The starting design is an 81-residue minibinder modelled against a bacterial phosphoglycolate phosphatase. All structures and binding outcomes here are computed, not measured in an assay.

Target sequence: MWSYKIMSIDKARAVFFDWDGTLVDSFGFLHAAHNHVRGKLDLEPFSLEIFSTYFGQPREKLYTLLYGDRQAEARLFFERFVLDNHKDDLKPFECAKEILEWFKDQNIICGVVTNKKGDLVRAEIAHYGWDHLIDVVVGAGEAGEDKPSAKPLLKAIMDADLSDQHIEHIWFVGDTDNDLLCADAVGAKAILIVDHGKYTTLSAEHKVEKHFEDCKSFYDFLLQSAPNSLKAINE

Starting binder: MTRRRRMLMRMTMEELKELMADLMDTLKVLNEMLDEGDPDAKRLIKDNYQVQIDVLDVYEGKEEDMMPDEERRARRRRSWW

Predicted structure:
Amino acid sequence: MWSYKIMSIDKARAVFFDWDGTLVDSFGFLHAAHNHVRGKLDLEPFSLEIFSTYFGQPREKLYTLLYGDRQAEARLFFERFVLDNHKDDLKPFECAKEILEWFKDQNIICGVVTNKKGDLVRAEIAHYGWDHLIDVVVGAGEAGEDKPSAKPLLKAIMDADLSDQHIEHIWFVGDTDNDLLCADAVGAKAILIVDHGKYTTLSAEHKVEKHFEDCKSFYDFLLQSAPNSLKAINE
Amino acid sequence: MTRRRRMLMRMTMEELKELMADLMDTLKVLNEMLDEGDPDAKRLIKDNYQVQIDVLDVYEGKEEDMMPDEERRARRRRSWW
Repeated sequence: MWSYKIMSIDKARAVFFDWDGTLVDSFGFLHAAHNHVRGKLDLEPFSLEIFSTYFGQPREKLYTLLYGDRQAEARLFFERFVLDNHKDDLKPFECAKEILEWFKDQNIICGVVTNKKGDLVRAEIAHYGWDHLIDVVVGAGEAGEDKPSAKPLLKAIMDADLSDQHIEHIWFVGDTDNDLLCADAVGAKAILIVDHGKYTTLSAEHKVEKHFEDCKSFYDFLLQSAPNSLKAINE
Repeated sequence: MTRRRRMLMRMTMEELKELMADLMDTLKVLNEMLDEGDPDAKRLIKDNYQVQIDVLDVYEGKEEDMMPDEERRARRRRSWW
């Protein structure tokens, strides 16, 4: 009985994560990348504050707004900057590693499901030294379709051999509507890591099982769920 | 092409949507079988996921066939920032 109660409280058996904006702080890197491109085009750099007014727009709209008829040239400079710098300059969020370590210590499978090129994500995982923390990676196009389609998450579930788990014990952690739609299309639990303003907007239109303001608050929640200590007391 | 794929190709998009809903409802029953220790439950859950993938493949193929060529190329663009 007591073991069931503790396991029932901590029901997650696998957690799949988005990458950029969820575990990895892509905003600062994108700011630097676009200011590099602006320098190449003899345009004034943006402050972080001004850049934030453009952040989150669809890529096509963003390039049109920032670069107009020079967007093809801008794209080439941007892609070169990413290839040259993503491993060194793209940093995980505070507590992102600790979240993954917590799940690993609980024998919970962790994977990454991202609309980013899989070779970039795998290179970043290796560079951070996280190969032992992430069991499965599904990158852009690797499932035949990207989020919000169910296919990349279904592929990740199949690759992780999770047919012996209830679908509601599989969590998807992300920061956009694509992540919420993908989780819902599979029937997995959606966890949203975004600021309160974005949470209010997204939760009005999408099912969100749990919300956290950032990785640090998610990690603090996990630490309060330290079942080994509770098991010892209750056993 | 598999026998399942050929059968799915003959279905309408509305029928494919209904099949997806049925597969998700069936998954609830399969989870109960799993809890009861049914020896076939794991295999049937795996089959359910594979059929969902096949349905999505066929459904998305039908959507693409209805798109103009330029929209189809734009849809293939990388979705990373």

The binder's second helix lies against the target loop from Asp164 to Ile167. Its third helix covers target Leu154, Ile157 and Met158, flanked by salt bridges to target Lys151 and Asp161. At the binder's tail, Trp81 rests against a separate patch that includes target Phe29 and Leu30. Each round changes the template, meaning the best binder so far.

Round 1. What verdict would you give Asp35Gln for binding the target?

Prediction: Unfavourable; computed binding falls sharply. Binder Asp35, on helix 2, hydrogen-bonds to target His166. With the longer, neutral glutamine, the binder cannot be placed reliably, suggesting that aspartate's charge or short reach matters.

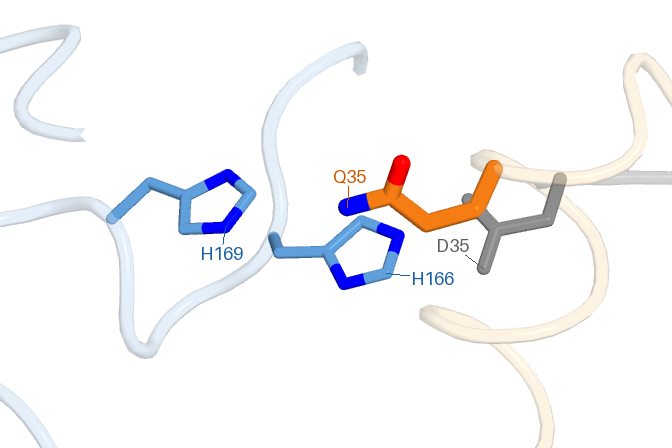
Asp35Gln overlaid on the template's pose, with the old side chain gray, the new one orange, and target His166 and His169 blue. In every panel, a dashed line is a polar contact in that particular model; a bond that most other predictions lack is treated as absent in the text.

Round 2. Would the Asp35Tyr variant bind better or worse than the template?

Prediction: Far worse, as modelled. A bulky aromatic ring replaces the small acid beside target His166, and no dependable complex emerges. This again points to a need for aspartate's size or charge, and Asp35 stays.

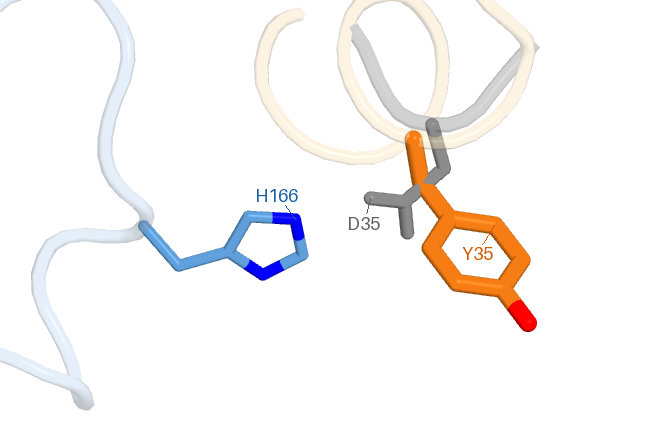
Asp35Tyr overlaid on the template's pose, beside target His166.

Round 3. Asn31Gln: keep or toss?

Prediction: Keep; expected binding improves greatly, and this becomes the template. Binder Asn31, on helix 2, rests against target His166. Glutamine preserves that contact and adds a hydrogen bond to the backbone of target Ile167, although binder Leu34 loses touch with target Gln165. The extra methylene may let the amide reach this loop more comfortably.

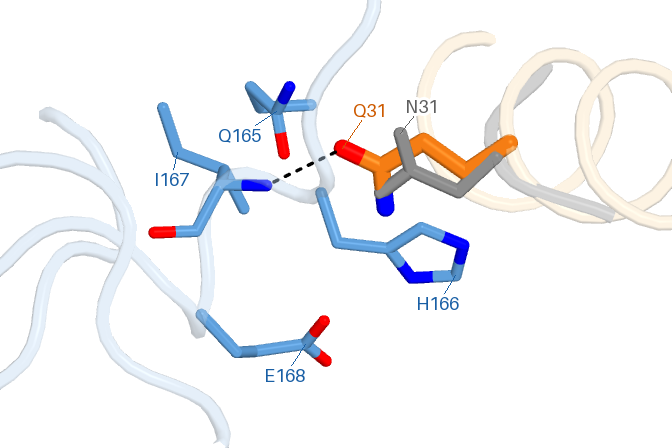
Asn31Gln with target Gln165, His166, Ile167 and Glu168.

Round 4. Is Glu60Lys bad news for binding?

Prediction: No, it is good news for predicted binding, and Lys60 joins the template. Binder Glu60, on helix 3, hydrogen-bonds to target Ser149 and pairs with target Lys151, but lies against the similarly charged target Glu145. Lysine gives up the first two contacts, still touches Glu145 and hydrogen-bonds to the backbone of target Gly144. Relief of repulsion probably outweighs the losses, even though binder Asp57 now sits near that same glutamate.

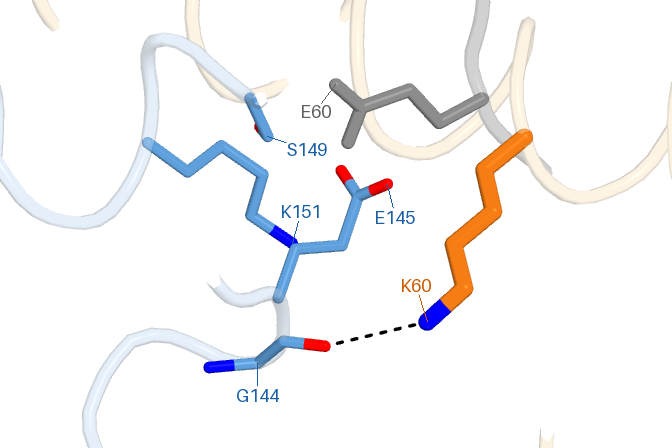
Glu60Lys with target Gly144, Glu145, Ser149 and Lys151.

Round 5. Should Leu34Glu go forward into affinity maturation?

Prediction: No; it is predicted to undermine binding severely. Binder Leu34, on helix 2, leans on target Asp164, whereas the variant has no convincing placement. Putting one acid against another is a plausible cause, as is losing leucine's packing.

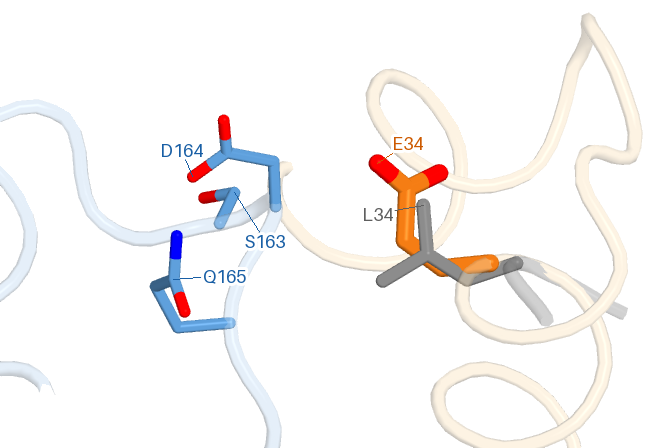
Leu34Glu overlaid on the template's pose, near target Ser163, Asp164 and Gln165.

Round 6. Assume Ala74Lys is introduced. Is binding predicted to drop?

Prediction: No, it is predicted to stay about level, and the template is unchanged. Binder Ala74, on helix 4, only grazes the target's Glu60, and lysine finds no lasting partner. Binder Lys60 also loses its hydrogen bond to target Gly144, which suggests that bond is dispensable.

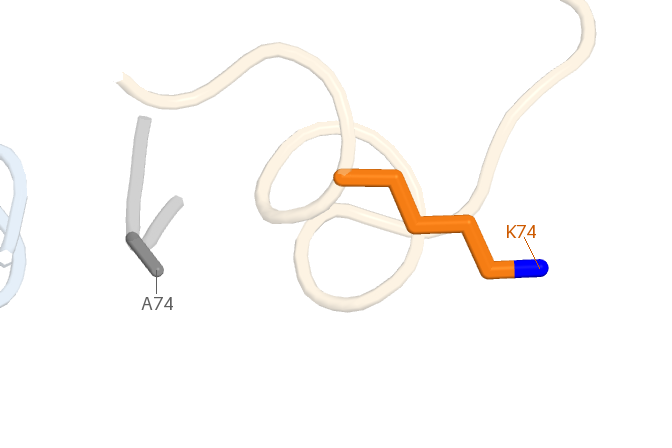
Ala74Lys with the old binder overlaid on the new pose and no target residue near enough to draw.

Round 7. What is your verdict on Trp81His?

Prediction: Unfavourable; modelled binding goes down. In the template, binder Trp81 nestles against target Asp20, Phe29, Leu30, Val82 and Lys116. It hydrogen-bonds to Asp20 and has a backbone hydrogen bond with target Arg59. Histidine merely brushes Arg59, and binder Gln31 loses its bond to target Ile167. The smaller ring seems unable to fill the site.

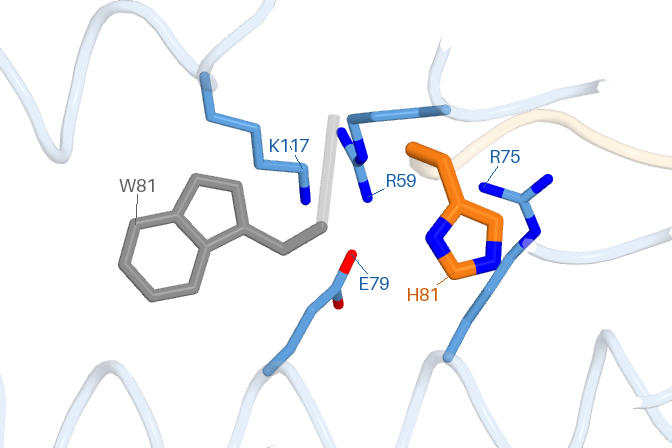
Trp81His with the old binder overlaid on the new pose, near target Arg59, Arg75, Glu79 and Lys117.

Round 8. Would Trp81Tyr bind better or worse than the template?

Prediction: Worse, by computation, so Trp81 stays. Tyrosine trades tryptophan's network for glancing contacts with target Arg59 and Phe78. Binder Gln31 again loses its bond to target Ile167, while binder Asp57 moves clear of target Glu145. Aromatic character alone appears insufficient without the indole's breadth and well-placed donor.

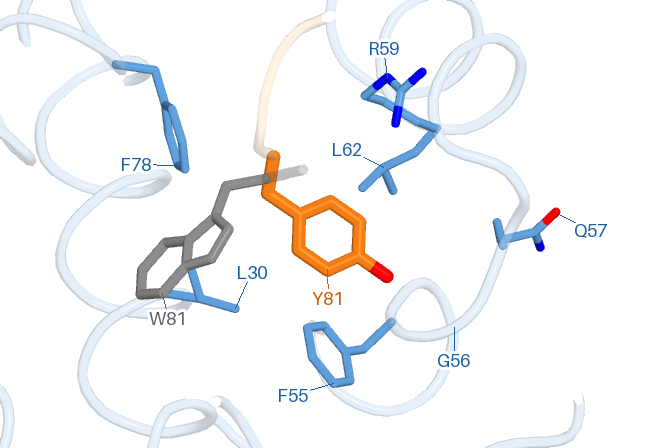
Trp81Tyr with target residues including Leu30, Phe55, Arg59 and Phe78.

Round 9. Gln31Ser: keep or toss?

Prediction: Toss; expected binding worsens. Like glutamine, serine touches target His166 and hydrogen-bonds to the backbone of target Ile167, so its own contacts do not explain the decline. Elsewhere, binder Asp35 loses its bond to target His166 and binder Lys42 its salt bridge to target Asp161, while binder Lys46 gains contact with target Met158. The short side chain may seat the helices differently.

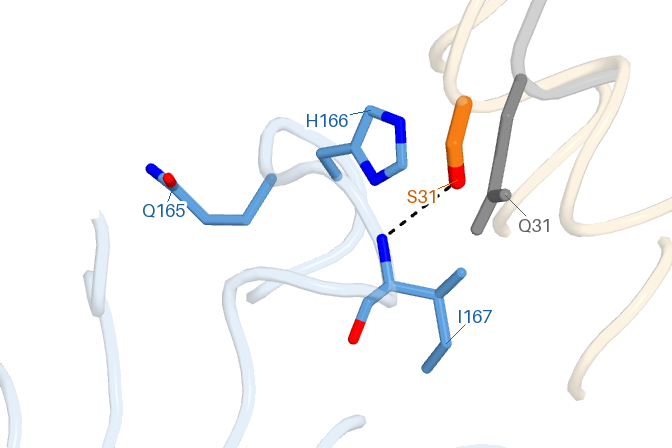
Gln31Ser with target Gln165, His166 and Ile167.

Round 10. Is Lys46Ile + Asp57Asn + Ala74Leu bad news for binding?

Prediction: Yes, very bad news for computed binding. In the template, binder Lys46 touches target Ser163, binder Asp57 pairs with target Lys151, and binder Ala74 hardly reaches the target. The variant has no trustworthy bound arrangement. Losing the salt bridge could contribute, but the three effects cannot be separated.

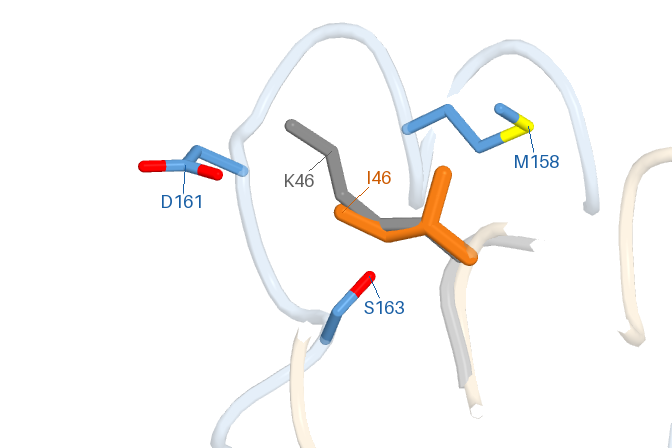
Lys46Ile overlaid on the template's pose, near target Met158, Asp161 and Ser163.

Round 11. Should Leu34Gly + Asp57Glu + Arg75Asn go into affinity maturation?

Prediction: No; modelled binding suffers badly, and the binder's position becomes uncertain. Glycine removes the side chain resting on target Asp164 and may loosen helix 2. Glutamate lengthens the acid paired with target Lys151, while binder Arg75 has no stable contact to lose. No single change can be blamed.

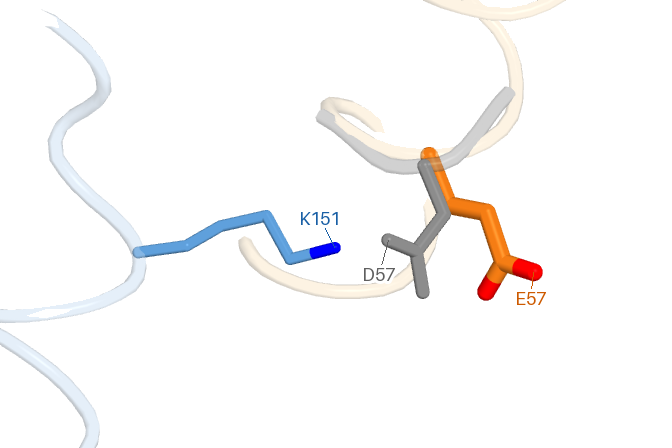
Asp57Glu overlaid on the template's pose, beside target Lys151.

Round 12. Suppose Leu27Met + Lys60Ile + Arg78Glu is introduced. Is binding predicted to drop?

Prediction: Yes, it is predicted to drop steeply. In the template, binder Leu27 meets target Ile167, binder Lys60 meets target Gly144 and Glu145, and binder Arg78 skims target Glu60. The variant docks in no reliable way. Removing two positive charges near target acids might hurt, though the methionine could also contribute.

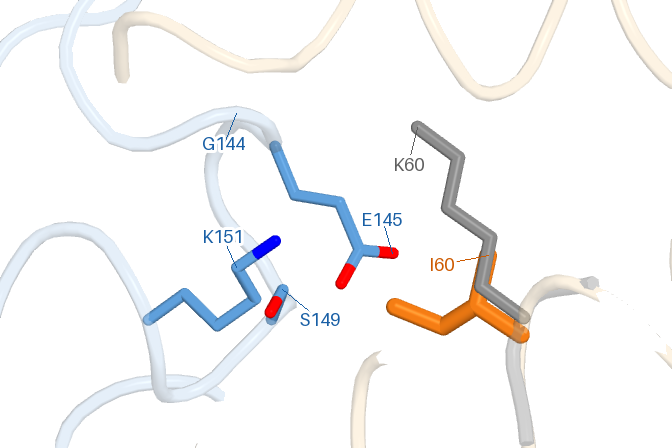
Lys60Ile overlaid on the template's pose, near target Gly144, Glu145, Ser149 and Lys151.

Round 13. What verdict would you give Leu34Tyr + Asp35Leu + Tyr49Leu?

Prediction: Unfavourable; expected binding falls a long way, with no credible complex. In the template, binder Leu34 and Asp35 engage target Asp164 and His166, while binder Tyr49 spans target Leu154, Ile157, Met158 and Ile167. Leucine cannot supply aspartate's hydrogen bond and offers less surface than tyrosine, but each change's share is unknown.

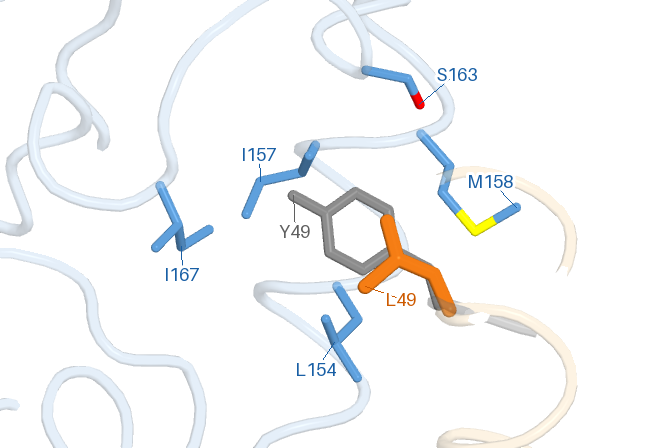
Tyr49Leu overlaid on the template's pose, near target Leu154, Ile157, Met158, Ser163 and Ile167.

Round 14. Would Trp80Glu bind better or worse than the template?

Prediction: Worse, as modelled. Binder Trp80, in the tail, lies against target Lys117 and has a backbone hydrogen bond with target Arg59. Glutamate holds no persistent contact, and binder Gln31 loses its bond to target Ile167. A broad ring apparently serves better than an acid, despite the basic neighbours.

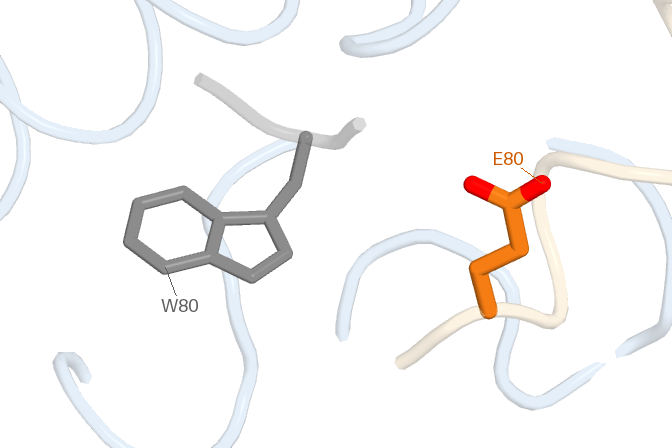
Trp80Glu with the old binder overlaid on the new pose and no target residue near enough to draw.

Round 15. Lys46Arg + Gln52Arg + Ile53Tyr: keep or toss?

Prediction: Keep; computed binding improves, and all three helix 3 changes enter the template. Where binder Lys46 simply touches target Ser163, Arg46 has a backbone hydrogen bond with it, lies along target Met158 and bonds to that residue's backbone. Binder Gln52 scarcely reaches target Leu154, whereas Arg52 rests on it and hydrogen-bonds to the backbone of target Val186.

Binder Ile53 contacts only Leu154. Tyr53 also covers target Ala143, Lys151 and Met158, and hydrogen-bonds to the Ala143 backbone. Binder Gln50 gains contact with target Met158, and binder Asp57 moves away from target Glu145. Long side chains with polar tips seem to suit this hydrophobic patch edged with exposed backbone, though none earns individual credit.

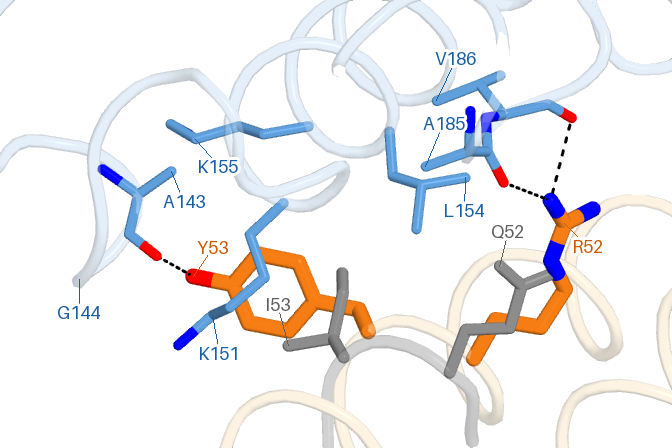
Ile53Tyr + Gln52Arg with target residues including Ala143, Lys151, Leu154 and Val186.

Round 16. Is Asp35Asn + Arg52Met + Arg77Ala bad news for binding?

Prediction: Yes; predicted binding is far weaker, and the template stands. The variant has no well-defined placement. Asparagine removes the charge beside target His166, methionine cannot donate arginine's bond to target Val186, and binder Arg77 has no regular partner to lose. Earlier rounds make position 35 a suspect, without isolating it here.

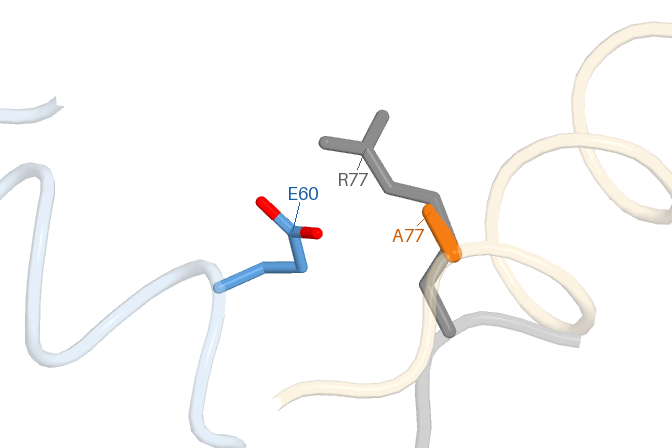
Arg77Ala overlaid on the template's pose, near target Glu60.

The best design comes from round 15 and carries Asn31Gln + Lys46Arg + Gln52Arg + Ile53Tyr + Glu60Lys. It is predicted to bind far better than the start, with a confidently modelled interface.

Final binder: MTRRRRMLMRMTMEELKELMADLMDTLKVLQEMLDEGDPDAKRLIRDNYQVRYDVLDVYKGKEEDMMPDEERRARRRRSWW

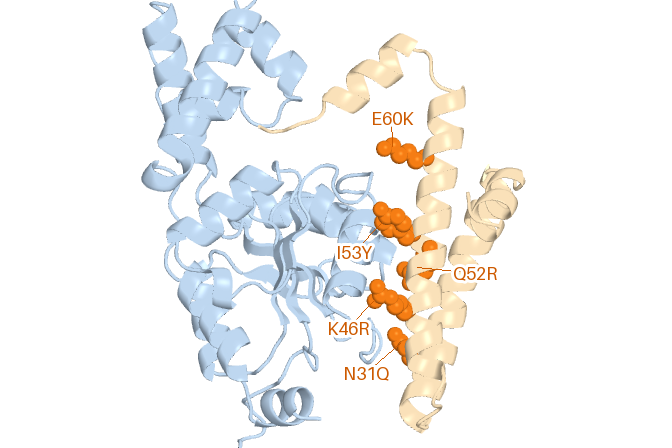
The final complex, with the target pale blue, the binder pale orange and side chains that differ from the start as orange spheres.

Against the target loop around His166, the predictions favour a binder with glutamine at 31, leucine at 34 and aspartate at 35. Over target Leu154 and Met158, they favour broad packing with polar tips: binder Tyr49, joined by Arg46, Arg52 and Tyr53 as a group. The favoured charges are complementary, with binder Lys42 facing target Asp161, binder Asp57 facing target Lys151, and binder Lys60 beside target Glu145. The tail fares best with tryptophan at both 80 and 81. On the binder, the predictions argue against larger neutral residues at 35, an acid at 34, 60 or 80, a shorter side chain at 31 and a smaller ring at 81.